An arginine on a surface loop of the bacterial ribonuclease VapC reaches toward the heavy chain of an antibody Fv, where acidic side chains and backbone groups close around it. Beside this loop, the target's helices present a mixed surface of charged and nonpolar residues, covered mostly by the light chain.

Target sequence: MRVFIDTNLWAYRLDRREPDKSEFVGNWLRELALENEIVISTQVLIELRSVLTRKLKPALSWHDTRAALEALAEFEVVPANTSLVLDAHELSRARKLSWFDALIVEAAIRSGCERLYSEDLGHEQMIEELKVENPFISAE

Starting Fv: VH: QVQLVQSGAEVKKPGASVKVSCKAFGYTFTNTDSHWVRQAPGQGLEWVGWIDLEDGKTNYAQKFQGRVTMTRDTSISTAYMELSRLRSDDTAVYYCARGDETKPFDGIMDYWGQGTMVTVSS VL: DIQMTQSPSSVSASVGDRVTIACRASQSILFELNWYQQRPGKAPQLLIYAVKVLDSGVPSRFSGSGSGTDFTLTINSLQPEDFATYYCQQSLVHPYTFGGGTKLEIK

Modelled complex:
Amino acid sequence: MRVFIDTNLWAYRLDRREPDKSEFVGNWLRELALENEIVISTQVLIELRSVLTRKLKPALSWHDTRAALEALAEFEVVPANTSLVLDAHELSRARKLSWFDALIVEAAIRSGCERLYSEDLGHEQMIEELKVENPFISAE
Amino acid sequence: QVQLVQSGAEVKKPGASVKVSCKAFGYTFTNTDSHWVRQAPGQGLEWVGWIDLEDGKTNYAQKFQGRVTMTRDTSISTAYMELSRLRSDDTAVYYCARGDETKPFDGIMDYWGQGTMVTVSS
Amino acid sequence: DIQMTQSPSSVSASVGDRVTIACRASQSILFELNWYQQRPGKAPQLLIYAVKVLDSGVPSRFSGSGSGTDFTLTINSLQPEDFATYYCQQSLVHPYTFGGGTKLEIK
Repeated sequence: MRVFIDTNLWAYRLDRREPDKSEFVGNWLRELALENEIVISTQVLIELRSVLTRKLKPALSWHDTRAALEALAEFEVVPANTSLVLDAHELSRARKLSWFDALIVEAAIRSGCERLYSEDLGHEQMIEELKVENPFISAE
Repeated sequence: QVQLVQSGAEVKKPGASVKVSCKAFGYTFTNTDSHWVRQAPGQGLEWVGWIDLEDGKTNYAQKFQGRVTMTRDTSISTAYMELSRLRSDDTAVYYCARGDETKPFDGIMDYWGQGTMVTVSS
Repeated sequence: DIQMTQSPSSVSASVGDRVTIACRASQSILFELNWYQQRPGKAPQLLIYAVKVLDSGVPSRFSGSGSGTDFTLTINSLQPEDFATYYCQQSLVHPYTFGGGTKLEIK
């Protein structure tokens, strides 16, 4: 099936100060990739860049940040375009989502994902045909 | 200058134990991990396990579980690997390698010791 | 365990040649693929991490590419000092595993 992975899960994989969550995400990504197609968006890349350079301690270097973004860009990436922005604008009102969350959710919906993995959105929430799931809660 | 210096070569009999040391120079020891990797003569590389040098947490490859113990002494910036119940097929060069926290993920081994030859023969 | 398969097991090439070395994982390792160089009688040295990031001091004639299960190390304009064995290694999950190595021999 097609699955969308939100920014913070990628960030945990690269967060040396959260070794238990990083290890969990590594194992989880391995299992997920066996049976699923992984999808992200330009919004995920934009937010990840901000997290890696501003929130992580220590922050990733310029070279390591570039490597991480290039590596994630090898997945299917839903590009930002006018249509996505306008649909996310409507979705944010209809579902009372923050703007960046609406952009993520809209990218997941239009790419045909059945699951959106996120720590911050409501676990087991349904948005249209998209099921939101927190992998840290779903573990076993 | 980052450097890892290992203890000298060892010759052991089957059933014995060996303890290899790896002393670190030129960096903050507790900000890193120590990996241990072995190489049998004419063969490739095999990961043995890992120790977090700050808190002492370990992870061993299943093949070595129950026979390997990794420890550290932070006061002298030294990591140790002890392998017990030695067999002839444990004959290898044993390397320590640094996992630096500035790298984007675990398992990137950026500096290696010179290696310690362990020979197990009757 | 994730098996890492390298090909070829050995290659002979001349100074100035372009050489490629393949590495395949038995399942996806995303981008957590590293390359090491081991010169005869020496410890391995980190060459490339995260598929394509050159470690400090590594010449730009080395490059890495790939994603998922299929990865390539390329050496442009082979030099005499590049005579060595090259190993790929995955670091997504424990146990970390290495490819079987590719011995590069200079003609």

Every structure and every change in binding described here is a computer prediction, and none has been measured. Antibody residues carry the prefix H: or L: for the heavy or light chain, while residues without a prefix belong to the target. Numbering runs sequentially along each chain and follows no antibody scheme.

In the starting complex, that loop arginine, R16, forms salt bridges with H:D33 and H:D106 and hydrogen bonds with the backbone of H:D100 and H:K103. L:E32 pairs with R13, and H:K57 with D20. The main nonpolar contacts come from CDR-L1, where L:L30 rests on L29 and F75, and L:F31 on L14, A71 and L72. Each mutant is built on the running best and compared with it, beginning with this Fv.

## H:K103→D and L:S28→V

Together, H:K103→D and L:S28→V are predicted to impair binding. H:K103, in CDR-H3, bonds to R16 through its backbone, while L:S28 in CDR-L1 only grazes A33. The mutant cannot be placed reliably on the target, so its new contacts are unknown. Aspartate keeps the same backbone but reverses the charge, which may be unfavorable near the acidic D64, though the valine could also contribute.

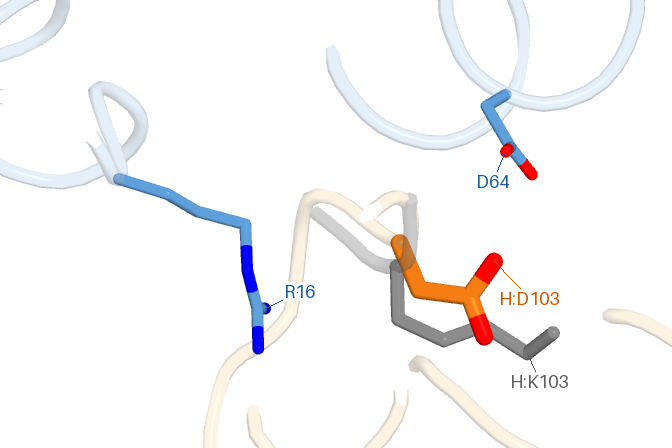
H:K103→D is shown near R16 and D64, with the old side chain in gray, the new one in orange and target residues in blue. In every panel, a dashed line is a polar contact in that particular model; the text goes by what most predictions agree on, which may be fewer bonds.

## H:T102→Y

Predicted affinity is lower with H:T102→Y. This CDR-H3 threonine makes only marginal contact with D64, and the tyrosine version has no dependable binding geometry. A lightly engaged position does not necessarily have space to spare, and the large ring may crowd the interface or alter the loop's shape.

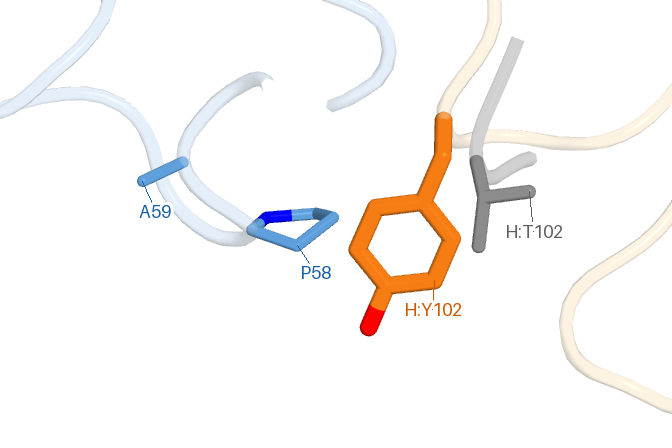
H:T102→Y is shown beside target residues P58 and A59.

## H:P104→V

H:P104→V is predicted to destabilize the complex. The proline lies against D64, whereas the valine's placement is uncertain. Both side chains are small and nonpolar, but only proline closes a ring onto the backbone. Losing that constraint may leave CDR-H3 less ready to adopt its bound shape.

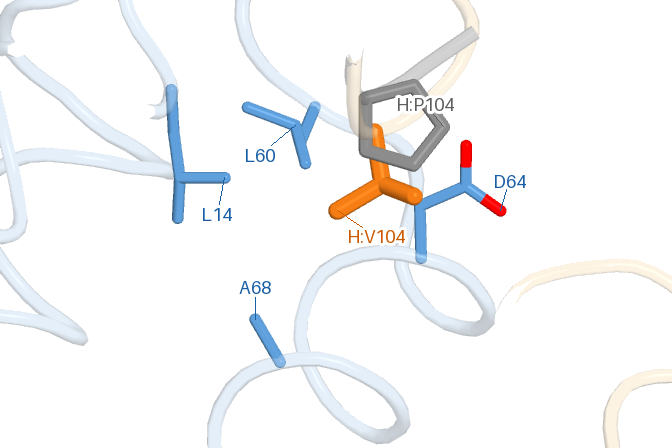
H:P104→V is shown among target residues L14, L60, D64 and A68.

## H:F105→P and L:Q27→L

The mutant carrying H:F105→P and L:Q27→L is expected to be a weaker binder. Beforehand, H:F105 brushes L14 and R16, and L:Q27 in CDR-L1 hydrogen bonds to R30 while lying against it and L34. No trustworthy arrangement emerges afterward. Leucine cannot reproduce a side-chain hydrogen bond, and proline removes an aromatic ring while restricting CDR-H3, so either could be responsible.

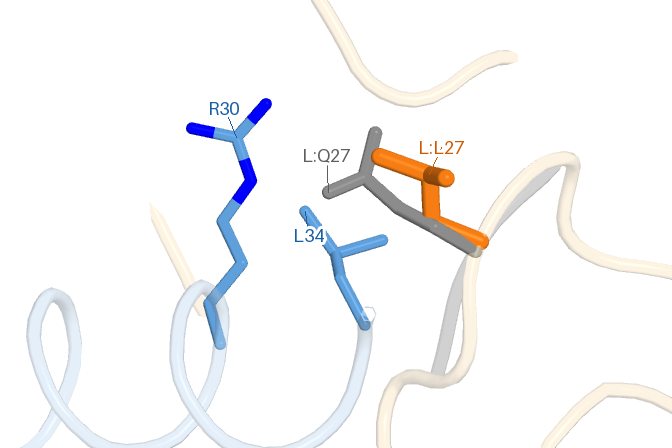
L:Q27→L is shown by R30 and L34, with the mutant superimposed on the earlier design's pose.

## L:E32→Y and L:L92→Y

Combining L:E32→Y with L:L92→Y lowers predicted affinity. Both original residues engage R13, the glutamate through a salt bridge and the CDR-L3 leucine through its backbone, and the leucine also sits against G26 and R30. Where the tyrosines would lie is unresolved. The lost charge pair and the extra bulk against the helix are both plausible causes.

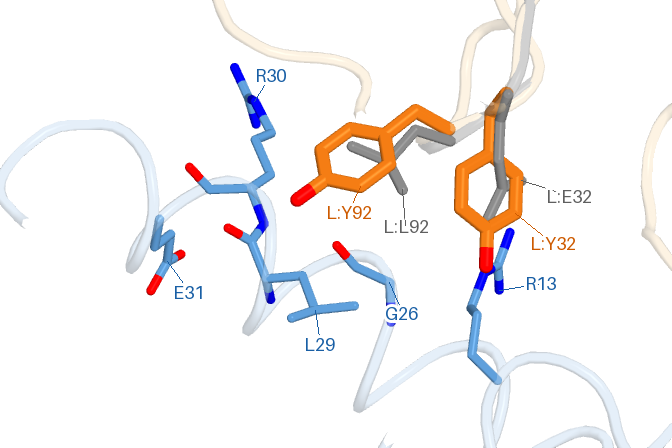
L:E32→Y and L:L92→Y are overlaid on the earlier design's pose near R13, G26, L29 and R30.

## H:D106→W and L:L92→Y

The pair H:D106→W and L:L92→Y is predicted to impair binding. Tryptophan removes the charge that pairs H:D106 with R16, and tyrosine again replaces the leucine facing G26 and R30. The modelled complex is too uncertain to show new contacts. Either ring might be too large for its position, so the result says little about the value of the salt bridge itself.

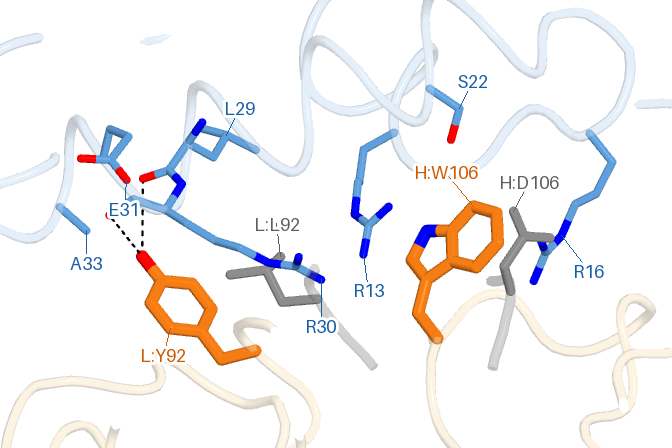
H:D106→W and L:L92→Y are shown with target residues including R13, R16, L29 and R30.

## H:K103→Y and L:D55→Q

With H:K103→Y and L:D55→Q, the Fv is expected to be a weaker binder. L:D55 in CDR-L2 has no consistent contact with the target, whereas the backbone of H:K103 bonds to R16. That makes the lysine substitution the likelier cause, but the mutant has no well-defined bound structure, and an indirect effect of the glutamine remains possible.

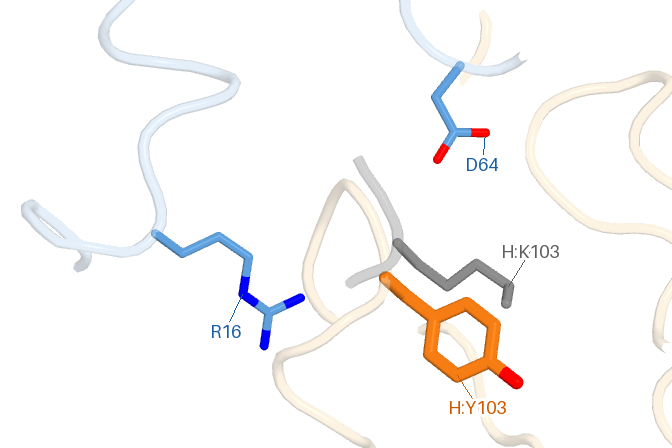
H:K103→Y is shown near target residues R16 and D64.

## L:L92→Y and L:V93→Y

The adjacent substitutions L:L92→Y and L:V93→Y are predicted to destabilize the complex. The original pair fits along a helix, leucine against G26 and R30 and valine against N27 and R30, while the tyrosines cannot be located with confidence. Every mutant containing L:Y92 has fared worse, which suggests limited room there, although each also carries another substitution. The starting Fv remains the running best.

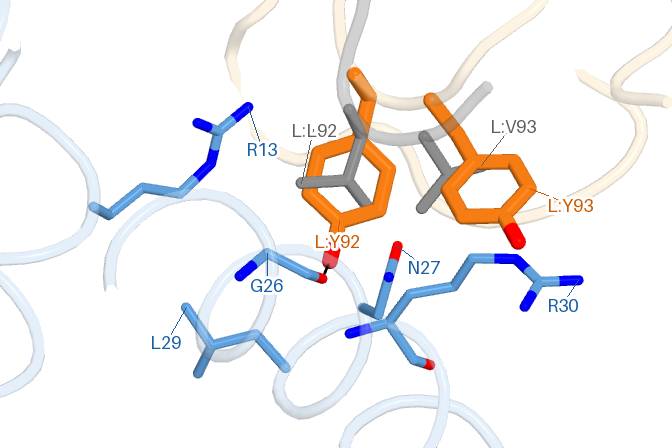
L:L92→Y and L:V93→Y are shown with R13, G26, N27, L29 and R30.

## H:D52→H and L:V53→T

Together, H:D52→H and L:V53→T are predicted to improve binding. The CDR-H2 aspartate has no lasting target contact, but the histidine settles against P19. In CDR-L2, valine skims D64 and A67, and threonine skims only A67. Elsewhere, H:N59 gains a hydrogen bond to E23, H:F105 closes onto L14, and H:D106 trades its salt bridge with R16 for simple packing.

A flat ring suits proline's nonpolar surface, and removing an acid may help near D20 and E23, although neither substitution is tested alone. Both are carried forward in the new running best.

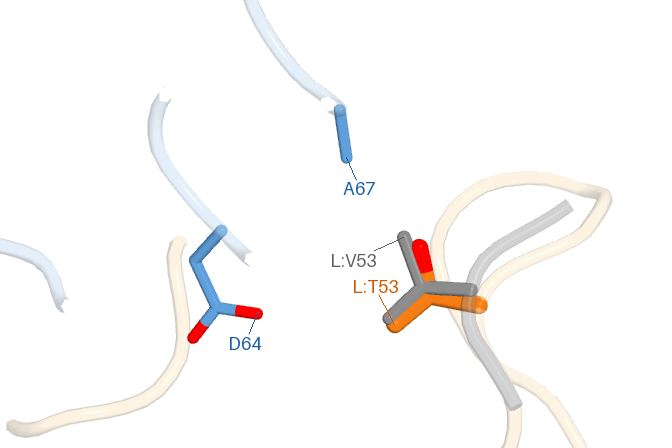
L:V53→T is shown beside target residues D64 and A67.

## L:L92→I

Predicted affinity is much lower with L:L92→I. In the running best the leucine lies against G26 and R30, and with isoleucine no reliable complex is found. The two are isomers, but isoleucine branches closer to the backbone. Because glycine lets a neighbor approach the helix closely, shape probably matters here as well as size, which would also fit the tyrosine mutants. Leucine stays.

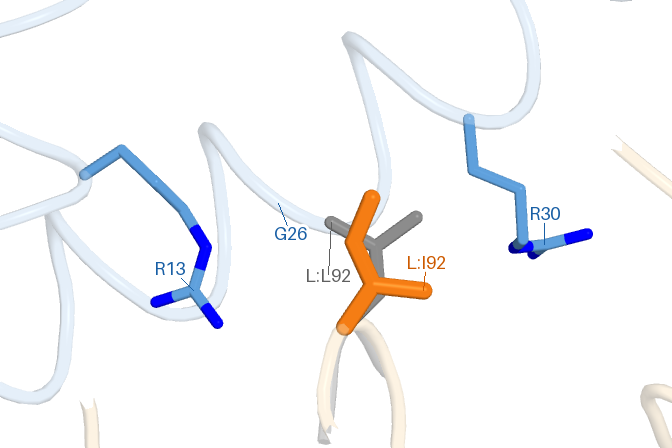
L:L92→I is shown with target residues R13, G26 and R30.

## H:K103→Q and L:K52→H

H:K103→Q with L:K52→H is predicted to destabilize the complex severely. The lysines make only glancing contacts, H:K103 with R16 and D64 and L:K52 with E70, and their replacements have no clear placement. Such slight contacts do not explain so large a loss. One possibility is that both positive charges attract this acidic stretch of the target at a distance. Neither substitution is kept.

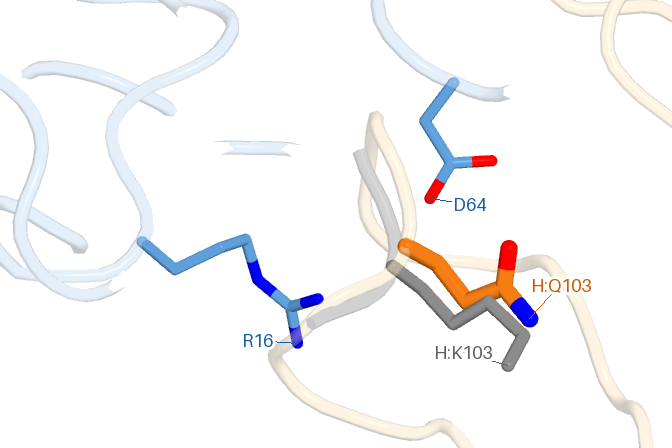
H:K103→Q is shown near target residues R16 and D64.

## H:D33→I and L:F31→L

The mutant with H:D33→I and L:F31→L is expected to be a far weaker binder. Isoleucine cannot preserve the CDR-H1 salt bridge to R16, and leucine offers less surface than the phenylalanine covering A71 and L72. The new contacts are undetermined, and the cost cannot be divided between the polar and nonpolar changes. The running best is unchanged.

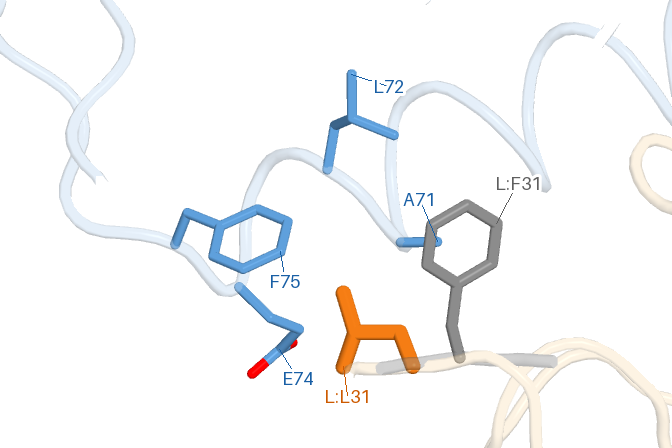
L:F31→L is shown with target residues A71, L72, E74 and F75.

## H:D106→P

H:D106→P is predicted to stabilize the complex. The aspartate in the running best touches R16 without forming a salt bridge. Proline contacts both R13 and R16, and L:F31 gains contact with W10. An arginine's long side chain offers a packing surface as well as a charge, and a compact ring may use that surface while stiffening CDR-H3. The proline joins the running best.

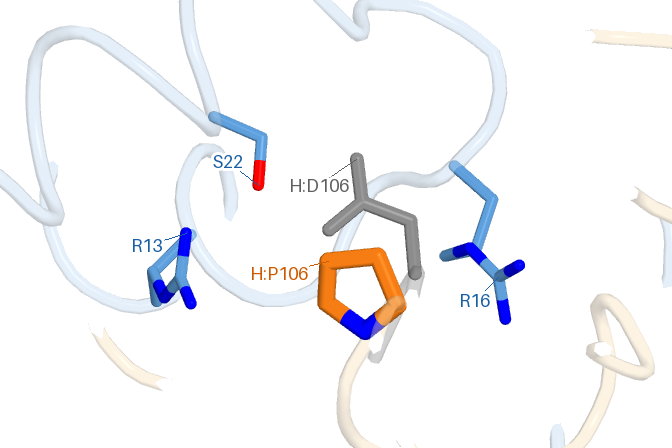
H:D106→P is shown with target residues R13, R16 and S22.

## H:E101→Q and L:S91→G

Predicted affinity is much higher with H:E101→Q and L:S91→G. The glutamate lies against R16 and P58, and glutamine retains only the R16 contact. Glycine keeps the serine's backbone hydrogen bond to R13. These contacts do not account for the size of the gain. A neutral amide may be easier to bury than a carboxylate, or glycine may relieve crowding in CDR-L3. Both substitutions are carried forward.

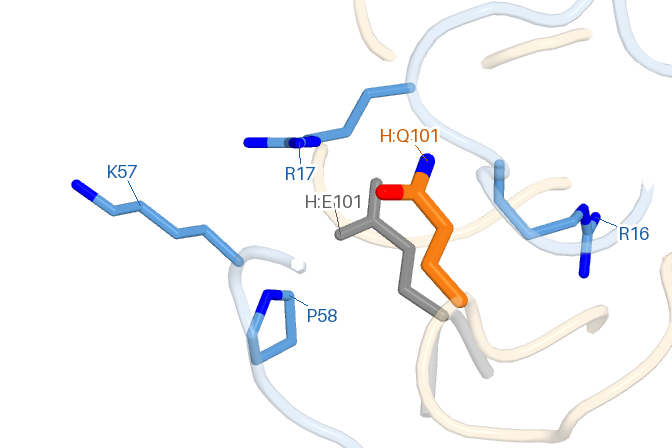
H:E101→Q is shown among target residues R16, R17, K57 and P58.

## H:Q101→Y and L:H94→F

With H:Q101→Y and L:H94→F, the Fv is expected to be a stronger binder. Where glutamine touches only R16, tyrosine spans R16, R17 and P58. In CDR-H1, H:N31 and the backbone of H:T30 gain hydrogen bonds to R17, and H:N31 also meets P58. In CDR-L3, phenylalanine replaces the histidine's hydrogen bond to E23 with packing, and H:N59 loses its own bond to E23.

Broader coverage of the arginine loop may outweigh those losses, though the result belongs to the pair. Both enter the running best.

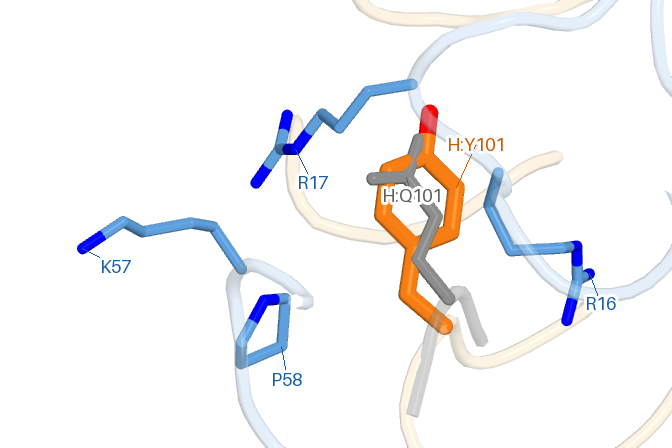
H:Q101→Y is shown among target residues R16, R17, K57 and P58.

## What the predictions favor

This last mutant is the best design overall, with much higher predicted affinity than the start. It differs by H:D52→H, H:E101→Y, H:D106→P, L:V53→T, L:S91→G and L:H94→F.

Final Fv: VH: QVQLVQSGAEVKKPGASVKVSCKAFGYTFTNTDSHWVRQAPGQGLEWVGWIHLEDGKTNYAQKFQGRVTMTRDTSISTAYMELSRLRSDDTAVYYCARGDYTKPFPGIMDYWGQGTMVTVSS VL: DIQMTQSPSSVSASVGDRVTIACRASQSILFELNWYQQRPGKAPQLLIYAVKTLDSGVPSRFSGSGSGTDFTLTINSLQPEDFATYYCQQGLVFPYTFGGGTKLEIK

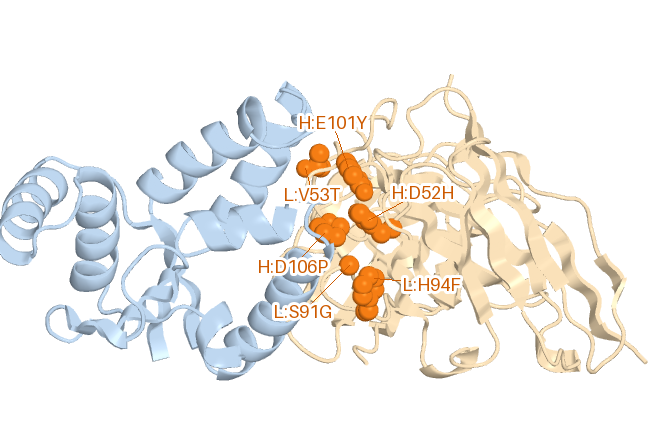
The whole final complex is shown with the target in pale blue, the Fv in pale orange and the side chains that differ from the start as orange spheres.

The predictions favor surrounding the target's arginines with acids, backbone hydrogen bonds and rings. H:D33 pairs with R16, H:E54 with R17 and L:E32 with R13. The backbones of H:G99 and H:D100 hold R16, and those of L:G91 and L:L92 hold R13. Not every neighbor of an arginine needs to be acidic: H:Y101 and H:P106 supply neutral packing, as H:H52 does on nearby P19.

Along the helices, the favored design places aromatic H:F105 and L:F31 over A71 and L72, aliphatic L:L30 against L29 and F75, and L:L92 and L:V93 beside R30. Lysines meet the target's acids, with H:K57 at D20 and E23, H:K103 at D64 and L:K52 at E74.

The clearest things to avoid, each tested alone, are isoleucine in place of L:L92, valine in place of H:P104 and tyrosine in place of H:T102. With less certainty, the paired substitutions also argue against enlarging L:L92, shrinking L:F31, or giving up the charges of H:D33, L:E32, H:K103 and L:K52.